# Fitting a minibinder to an ASCH domain

How can a small protein grip a surface where oily side chains lie among charges of both signs and exposed backbone groups? Covering the oily patches is favorable, but any polar group that loses its water needs a new partner. That is the problem posed by this site on a bacterial ASCH domain-containing protein.

Target sequence: MYALNFYTDLYGDVLRNNRKTVTIRMGDKSDKYQTGMVVWVTIGPRFGRRQKLYSAILDRVEVKTIAELSPRDIERENPEFRTQDDVINVLSRIYGDLITPDHRVTVIYFSRIDE

Starting minibinder: SRRALLRRIYHAGKRILERLDRFFEERGAFGDGEDGEVELNPDESKLARIAAKLFDFLRKNFSRDEIRRVRRQ

The two are predicted to dock like this:
């Protein structure tokens, strides 16, 4: 069973208020994450103790390019985001790489179960 | 009755989620990297699938307001 970890306190509030219901991972993670899985949603440092916020179910898992992200995908990733450039910028900071609209991502749609 | 069915399924699902949370606290609270995995044996994996089915049933057959009322009780 997987934990979806968000290692910045910036996501804590949007996760707790259910405004963040999409997470975007670089590459093809469809072997790992599949529709119907129950996961833990956690916050914590990259290394160390994580805090479980809630359990969630994966409503949908899609592999597509950044260029194929819908406006709704972008908003649900972060309600402050407007365009795919906002996604590119955050992913570039996380992975430390040049990221382009042609890069493949795994879009994970989740909804909170236990509240 | 409809309400009694909702309560039974919700609390059965909730008890399973609480058991899964203990697996997290025992085996998955410390991690390395973006995400983590807790290896579940076949019986534990079945619990996770049952929880998913129970809450999927609730969301398809009852309104959010109905489920919230049971959650608050």
């Amino acid at each position: 069973m997987y934990a979806l970890n968000f290692y910045t306190d910036l996501y804590g509030d949007v996760l707790r208020n259910n405004r963040k219901t999409v997470t975007i991972r670089m590459g093809d993670k469809s072997d790992k994450y599949q529709t119907g899985m129950v996961v833990w949603v956690t916050i914590g440092p990259r290394f160390g103790r994580r805090q479980k916020l809630y359990s969630a179910i994966l409503d949908r898992v899609e592999v597509k390019t950044i260029a194929e992200l819908s406006p709704r995908d972008i908003e649900r990733e972060n309600p402050e985001f407007r365009t795919q450039d906002d996604v590119i910028n955050v992913l570039s900071r996380i992975y430390g790489d040049l990221i382009t609209p042609d890069h493949r991502v795994t879009v994970i749609y989740f909804s909170r179960i236990d509240e | 009755s409809r309400r009694a069915l909702l309560r039974r399924i919700y609390h059965a699902g909730k008890r399973i989620l609480e058991r899964l949370d203990r697996f997290f606290e025992e085996r998955g609270a410390f991690g390395d990297g973006e995400d983590g995995e807790v290896e579940l044996n076949p019986d534990e994996s079945k619990l996770a699938r049952i929880a998913a089915k129970l809450f999927d049933f609730l969301r398809k057959n009852f309104s959010r307001d109905e489920i919230r009322r049971v959650r608050r009780q």

Every structure here is predicted, and every verdict on binding is computed from those structures rather than measured. Each round makes substitutions in the best design so far and is judged against it. Target residues are always labelled as such; all others belong to the binder.

## Round 1: G33D

How does G33D rate as a change to binding? Beneficial, the prediction says.

The loop glycine makes backbone hydrogen bonds to target R46 and R50. Aspartate instead forms a salt bridge with target R46 and a hydrogen bond with target Y7, while nearby D35 gains a salt bridge to target K29. Adding an acid to this basic region seems to outweigh contacts lost by A29 and F30. G33D is carried forward.

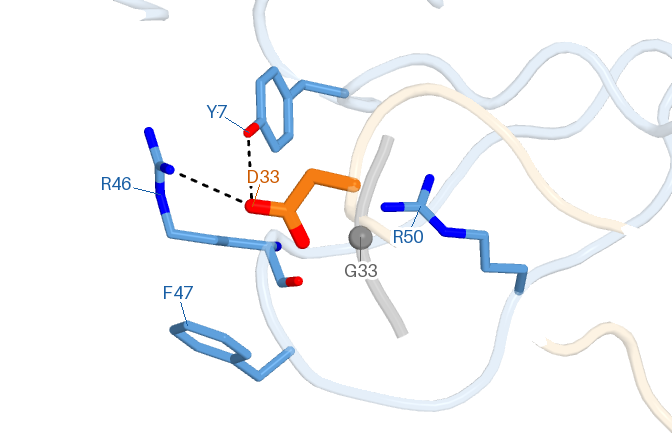
G33D, with the old side chain gray, the new one orange, and target Y7, R46, F47 and R50 blue. In every panel, a dashed line is a polar contact in that particular model; the text goes by what most predictions agree on, which may be fewer bonds.

## Round 2: F23V/D56Q

Would F23V/D56Q outcompete the best design so far? Yes, it is predicted to.

In helix 1, F23 has no lasting target contact, whereas valine rests against target W40. In helix 2, D56 only grazes target I57, while glutamine settles against it. An uncharged side chain may suit that oily neighbor better, though either substitution could explain the gain. Both are kept.

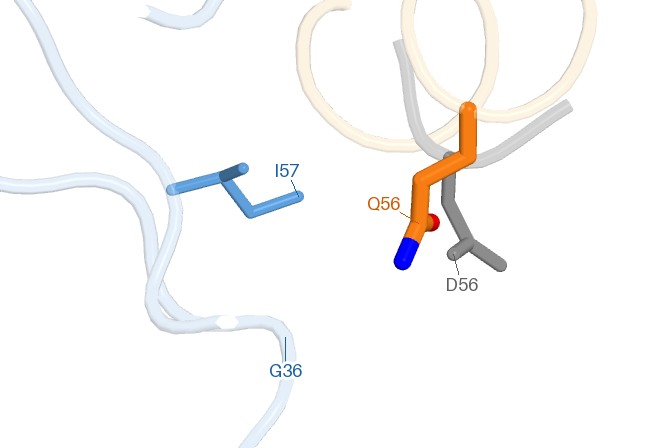
D56Q with target G36 and I57.

## Round 3: D21Y/E37Y/L40V/R68N

If only improvements are worth making, does D21Y/E37Y/L40V/R68N qualify? It doesn't; predicted binding falls sharply.

Y21 lies against target W40 and K52 but cannot replace aspartate's salt bridge to that lysine. N68 gives up a salt bridge to target E115, and the shorter V40 loses target M1. Position 37 still touches target Y2. Lost charge pairs and packing probably add up, and the variant is dropped.

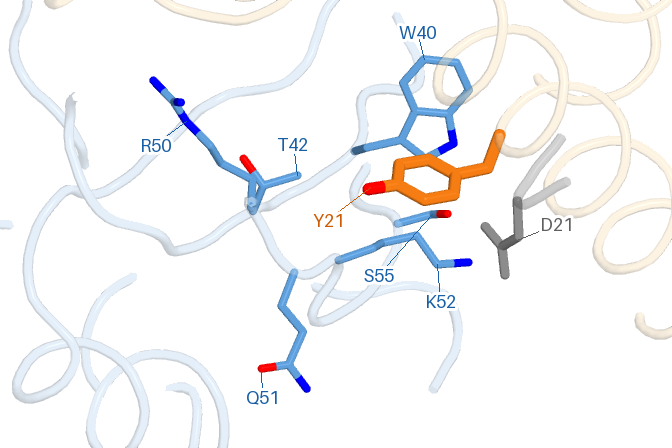
D21Y with target W40, K52 and their neighbors.

## Round 4: G36L/I67R

Does G36L/I67R sacrifice binding strength? No, modelled strength is preserved.

Strand position 36 pairs with target A3 through its backbone, which leucine can do as well. In helix 3, position 67 trades packing against target E115 for a hydrogen bond to its backbone, while R68 loses its salt bridge there. With no net gain, neither substitution is kept.

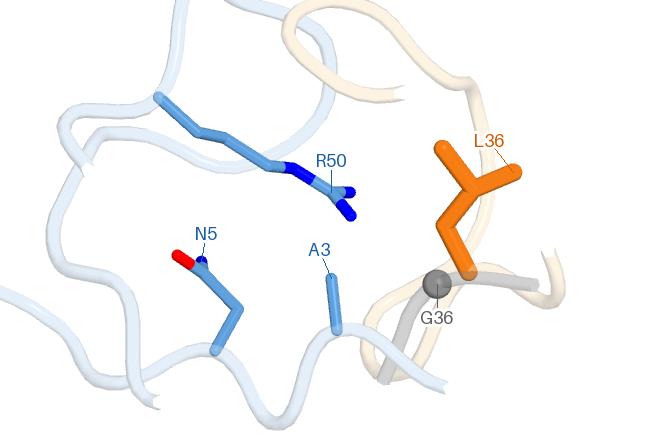
G36L with target A3, N5 and R50.

## Round 5: L20K/A52V

How does L20K/A52V rate? Very harmful, according to the prediction.

L20 in helix 1 covers target M1, and A52 in helix 2 lightly meets target G36, V38, I57 and I113. The variant cannot be placed reliably, so its contacts are unknown. A charge beside methionine or a branched side chain in a close fit could each be responsible. Both are discarded.

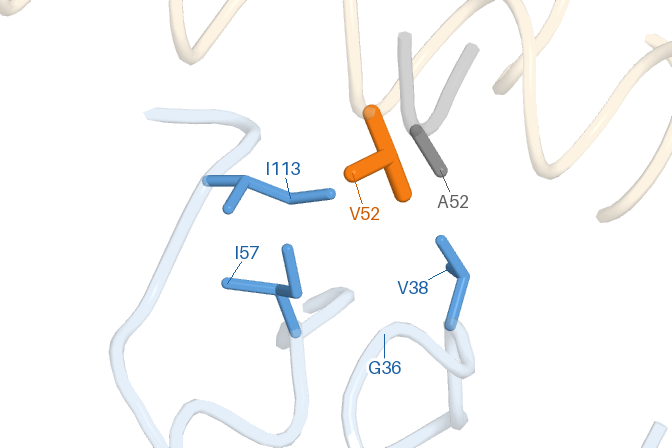
A52V with target G36, V38, I57 and I113.

## Round 6: L17I/V23F/E34D/A52Y

Would L17I/V23F/E34D/A52Y win a competition for the target? No, it is expected to lose badly.

Loop residue E34 bonds to the backbone of target N5, pairs with target R25 and hydrogen-bonds to target Y95. Aspartate, one carbon shorter, exchanges this network for a salt bridge to target R46. Meanwhile I17 loses target S55, F23 loses target W40, and Y52 presses on target G36. The broken network is a plausible cause among several. Nothing is kept.

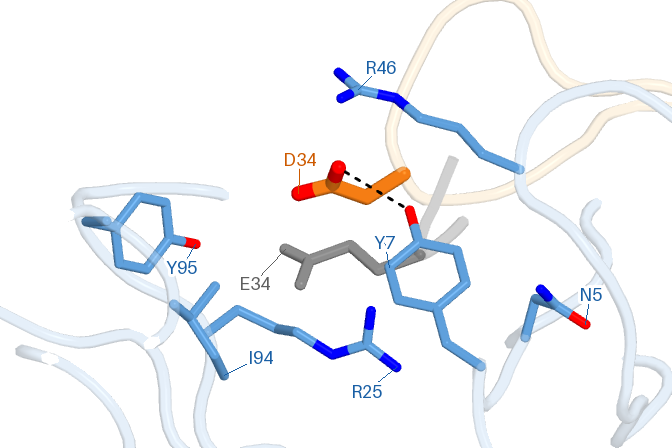
E34D with target N5, R25, R46 and Y95.

## Round 7: F24L/D35T

With a budget for improvements only, does F24L/D35T qualify? It doesn't; computed binding goes down.

F24 in helix 1 spans target W40, T42, R50 and K52, but leucine reaches only the tryptophan and lysine. On the strand, T35 keeps the hydrogen bond to target Y33 and adds packing, yet forfeits a salt bridge to target K32. The broad ring, the charge or both seem to matter, so F24 and D35 stay.

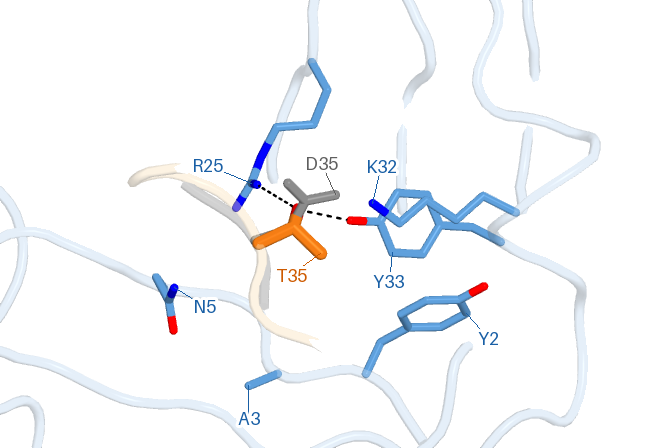
D35T with target Y2, R25, K32 and Y33.

## Round 8: D21P/E34R/A52Y/R68P

Does D21P/E34R/A52Y/R68P sacrifice strength? Yes, the predicted loss is large.

No dependable bound arrangement emerges. The prolines remove salt-bridge partners of target K52 and E115 and may distort helices 1 and 3. E34R puts a positive charge where glutamate pairs with target R25, and Y52 may crowd its surroundings. The variant is set aside.

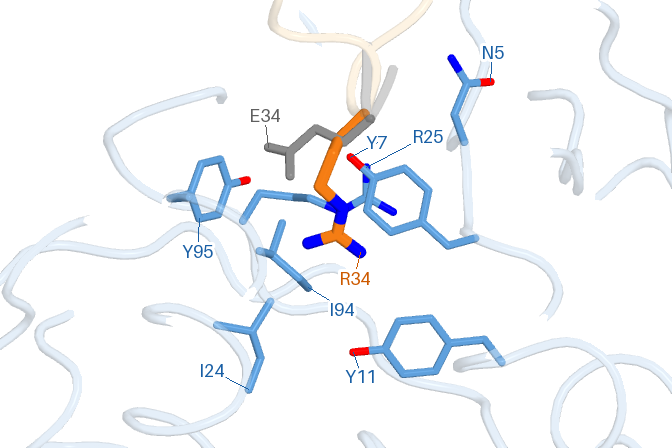
E34R with target N5, Y7, R25 and Y95.

## Round 9: F30G/A48H/F55E/R71A

How does F30G/A48H/F55E/R71A rate? Beneficial, as modelled.

A48 merely brushes target V38, while histidine hydrogen-bonds to that residue's backbone and leans on target M1. Position 55 keeps target I113 and shifts from target D114 to target I57. A71 gives up a salt bridge to target E115 but removes a positive charge near target R112. G30 loses the ring's contacts with target G48 and R49.

The histidine's reach and reduced repulsion may both help, though neither is tested alone. All four substitutions are carried forward.

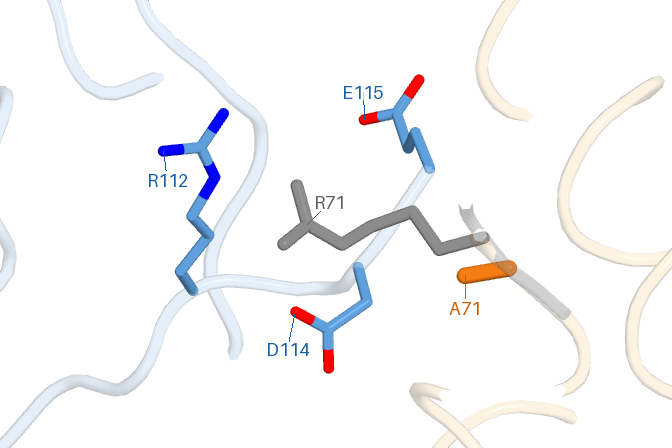
R71A with target R112, D114 and E115.

## Round 10: E34D/L40F/A52Y/Q56R

Would E34D/L40F/A52Y/Q56R outcompete the best design so far? No, it is predicted to fall far behind.

The variant finds no trustworthy position on the target. It shortens the acid serving target R25 and Y95, enlarges the residue against target M1, and replaces the glutamine bonded to target G36. As in rounds 6 and 8, A52Y accompanies a change at E34, so their effects cannot be separated. None is retained.

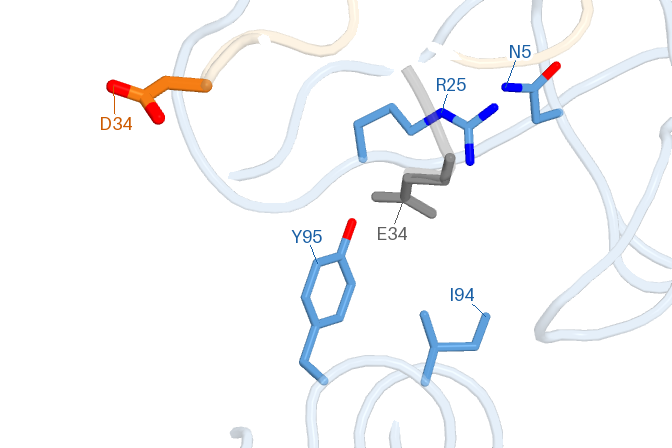
E34D laid onto the earlier design's pose, with target N5, R25, I94 and Y95.

## Round 11: A52G

Does A52G qualify as an improvement worth paying for? It doesn't; predicted binding is flat.

Like alanine, glycine only skims target G36, V38 and I57. H48 and Q56 gain packing nearby, while E25 and A29 lose contact with target R49. The methyl group appears dispensable, but A52 stays.

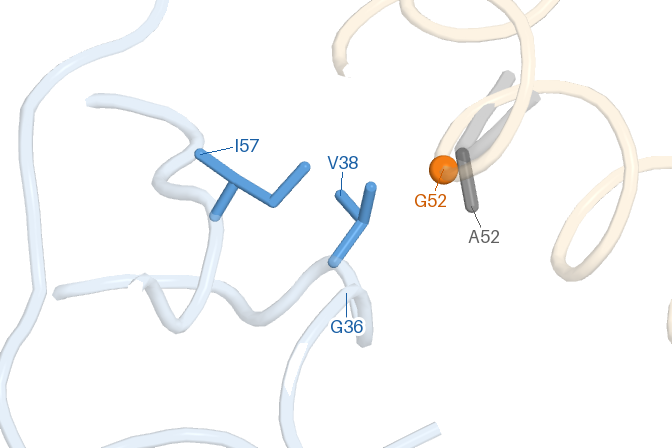
A52G with target G36, V38 and I57.

## Round 12: A29F/D35E/G36W/A71R

Does A29F/D35E/G36W/A71R cost binding strength? Yes, computed strength drops.

E35 adds a salt bridge to target K32, W36 adds packing against target A3, and R71 reaches target E115. However, F29 loses alanine's backbone bond to target R50, F24 loses that same partner, and E25 loses its salt bridge to target R49. Disturbing this loop contact may outweigh the additions. The variant is dropped.

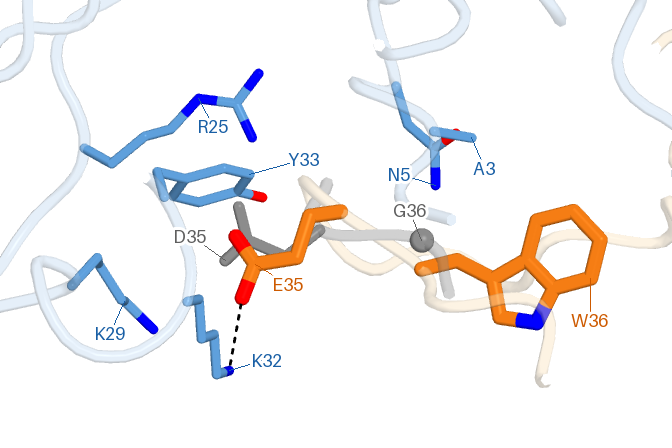
D35E and G36W with target A3, R25, K29, K32 and Y33.

## Round 13: G31N

How does G31N rate? Neutral, by prediction.

The loop glycine grazes target R50, and asparagine adds only a glancing touch on target N5. The position seems peripheral, and G31 remains.

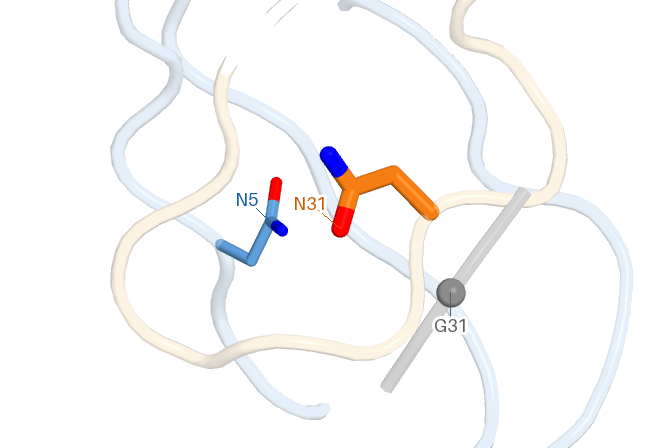
G31N with target N5.

## Round 14: D33A

Would D33A outcompete the best design so far? Plausibly not; they look evenly matched in the prediction.

By now D33 lacks the side-chain contacts seen in round 1. What remains is a backbone hydrogen bond to target N5, which alanine also makes. A residue's value can apparently fade as the design changes around it. With nothing gained, D33 stays.

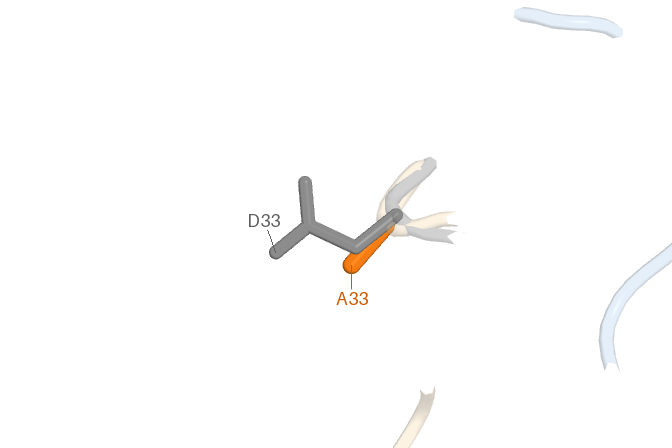
D33A, with no target residue close enough to draw.

## Round 15: K53R

Does K53R earn a place in a budget for improvements? It doesn't; modelled binding is level.

Neither side chain steadily engages the target from this helix 2 position, and the charge is unchanged. K53 is retained.

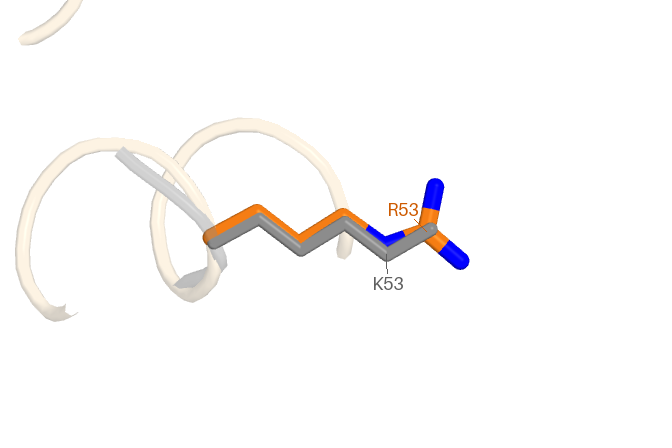
K53R, with no target residue close enough to draw.

## Round 16: F24M/E55D/R59D/R64A

Does F24M/E55D/R59D/R64A sacrifice strength? Yes, a severe loss is predicted.

The variant has no reliable placement, so only the old contacts offer clues. R59 pairs with target D59 and hydrogen-bonds to target S111 and R112, so an acid here could be repelled. R64A removes a partner of target D114, F24M removes the ring against target W40, and E55D shortens a chain lying on target I57 and I113. Any of these may contribute, and none is kept.

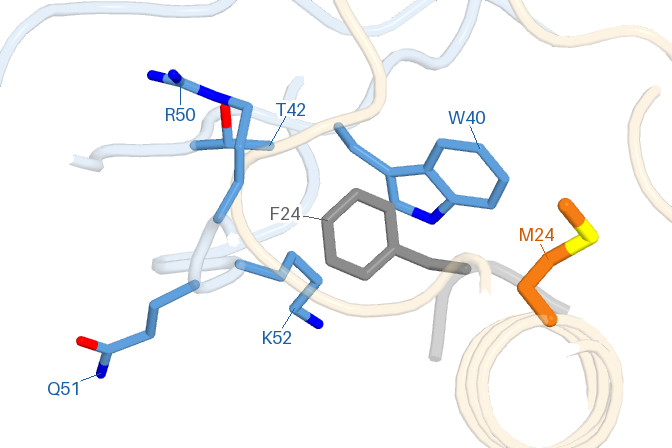
F24M laid onto the earlier design's pose, with target W40, T42, R50, Q51 and K52.

## Round 17: G30F/Q56Y

How does G30F/Q56Y rate? Most likely neutral, as computed.

Phenylalanine restores loop packing against target G48 and R49, while tyrosine loses glutamine's hydrogen bond to the backbone of target G36. The effects may cancel, or both may be small. G30 and Q56 stay.

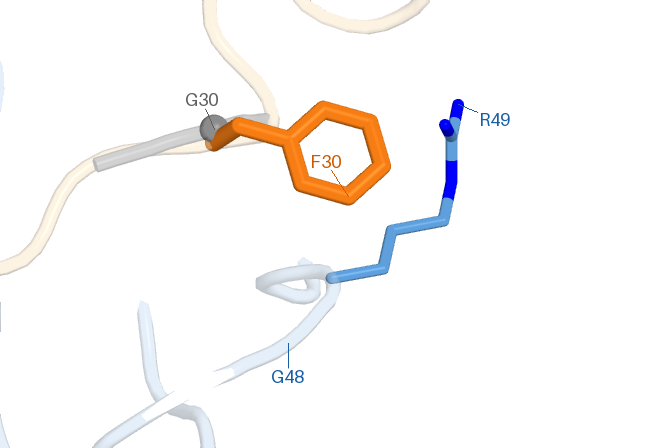
G30F with target G48 and R49.

## Round 18: F62Y

Would F62Y beat the best design so far to the target? Probably not; a tie is predicted.

Neither ring makes lasting target contact from this loop, so the added hydroxyl has no evident partner there. F62 remains.

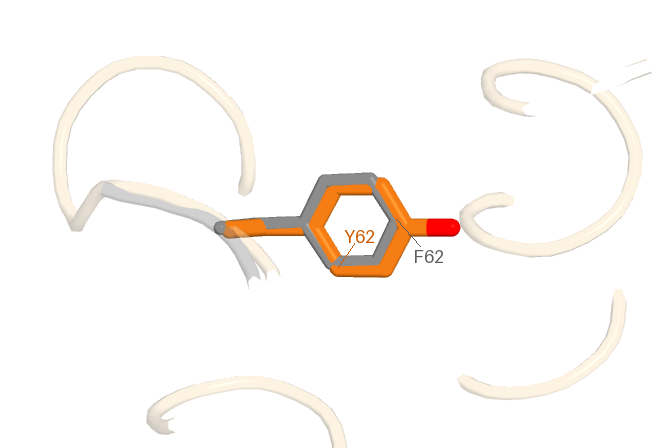
F62Y, with no target residue close enough to draw.

## Round 19: D43F/A52G

If only gains count, does D43F/A52G qualify? It doesn't; expected binding is about the same.

Position 43 in helix 2 has no steady target partner either way. The exchange seen in round 11 recurs, with more packing from H48 and Q56 and less contact with target R49. Neither substitution is adopted.

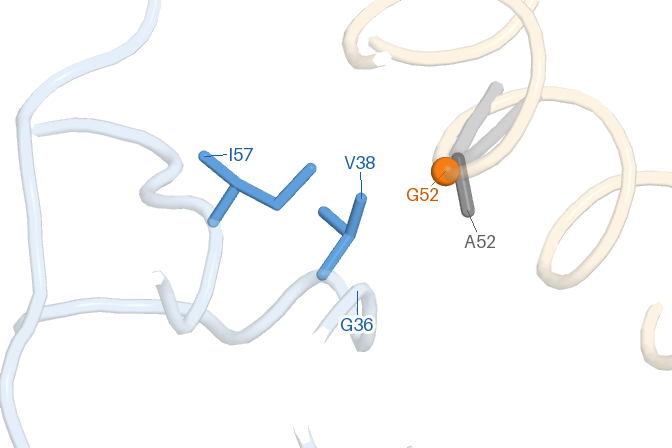
A52G with target G36, V38 and I57.

## What this target wants

The best design overall carries F23V/F30G/G33D/A48H/F55E/D56Q/R71A, from rounds 1, 2 and 9. Its interface is confidently modelled, and it is predicted to bind far better than the starting design.

Final sequence: SRRALLRRIYHAGKRILERLDRVFEERGAGGDDEDGEVELNPDESKLHRIAAKLEQFLRKNFSRDEIRRVARQ

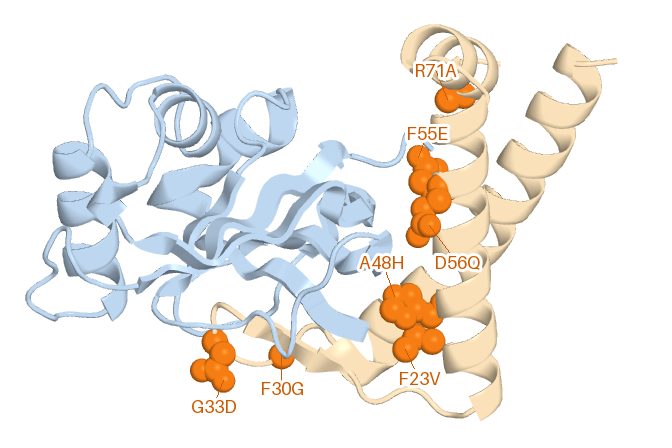
The final complex, with the target pale blue, the binder pale orange and side chains that differ from the start as orange spheres.

The predictions favor a binder whose backbone pairs with target M1, A3 and N5 through positions 38, 36 and 34, and with target R50 through position 29. Acids complement the basic surface: E34 reaches target R25 and Y95, D35 meets target R25 and K29, and D21 and E25 face target K52 and R49. The opposite charge suits target D59 and D114, which pair with arginines at 59, 64 and 68.

For packing, the favored design places aromatic F24 and compact V23 against target W40, L17 against target I113, and L20, L40 and H48 around target M1. Position 52 appears best kept as alanine or glycine, while positions 31, 33, 43, 53 and 62 tolerate the substitutions tried late in the series.

The predictions discourage shortening or reversing E34, bulk at 52, charge at 20, loss of the ring at 24, an acid at 59 and prolines within helices. Each warning comes from combined substitutions, so the share belonging to any one position remains an inference.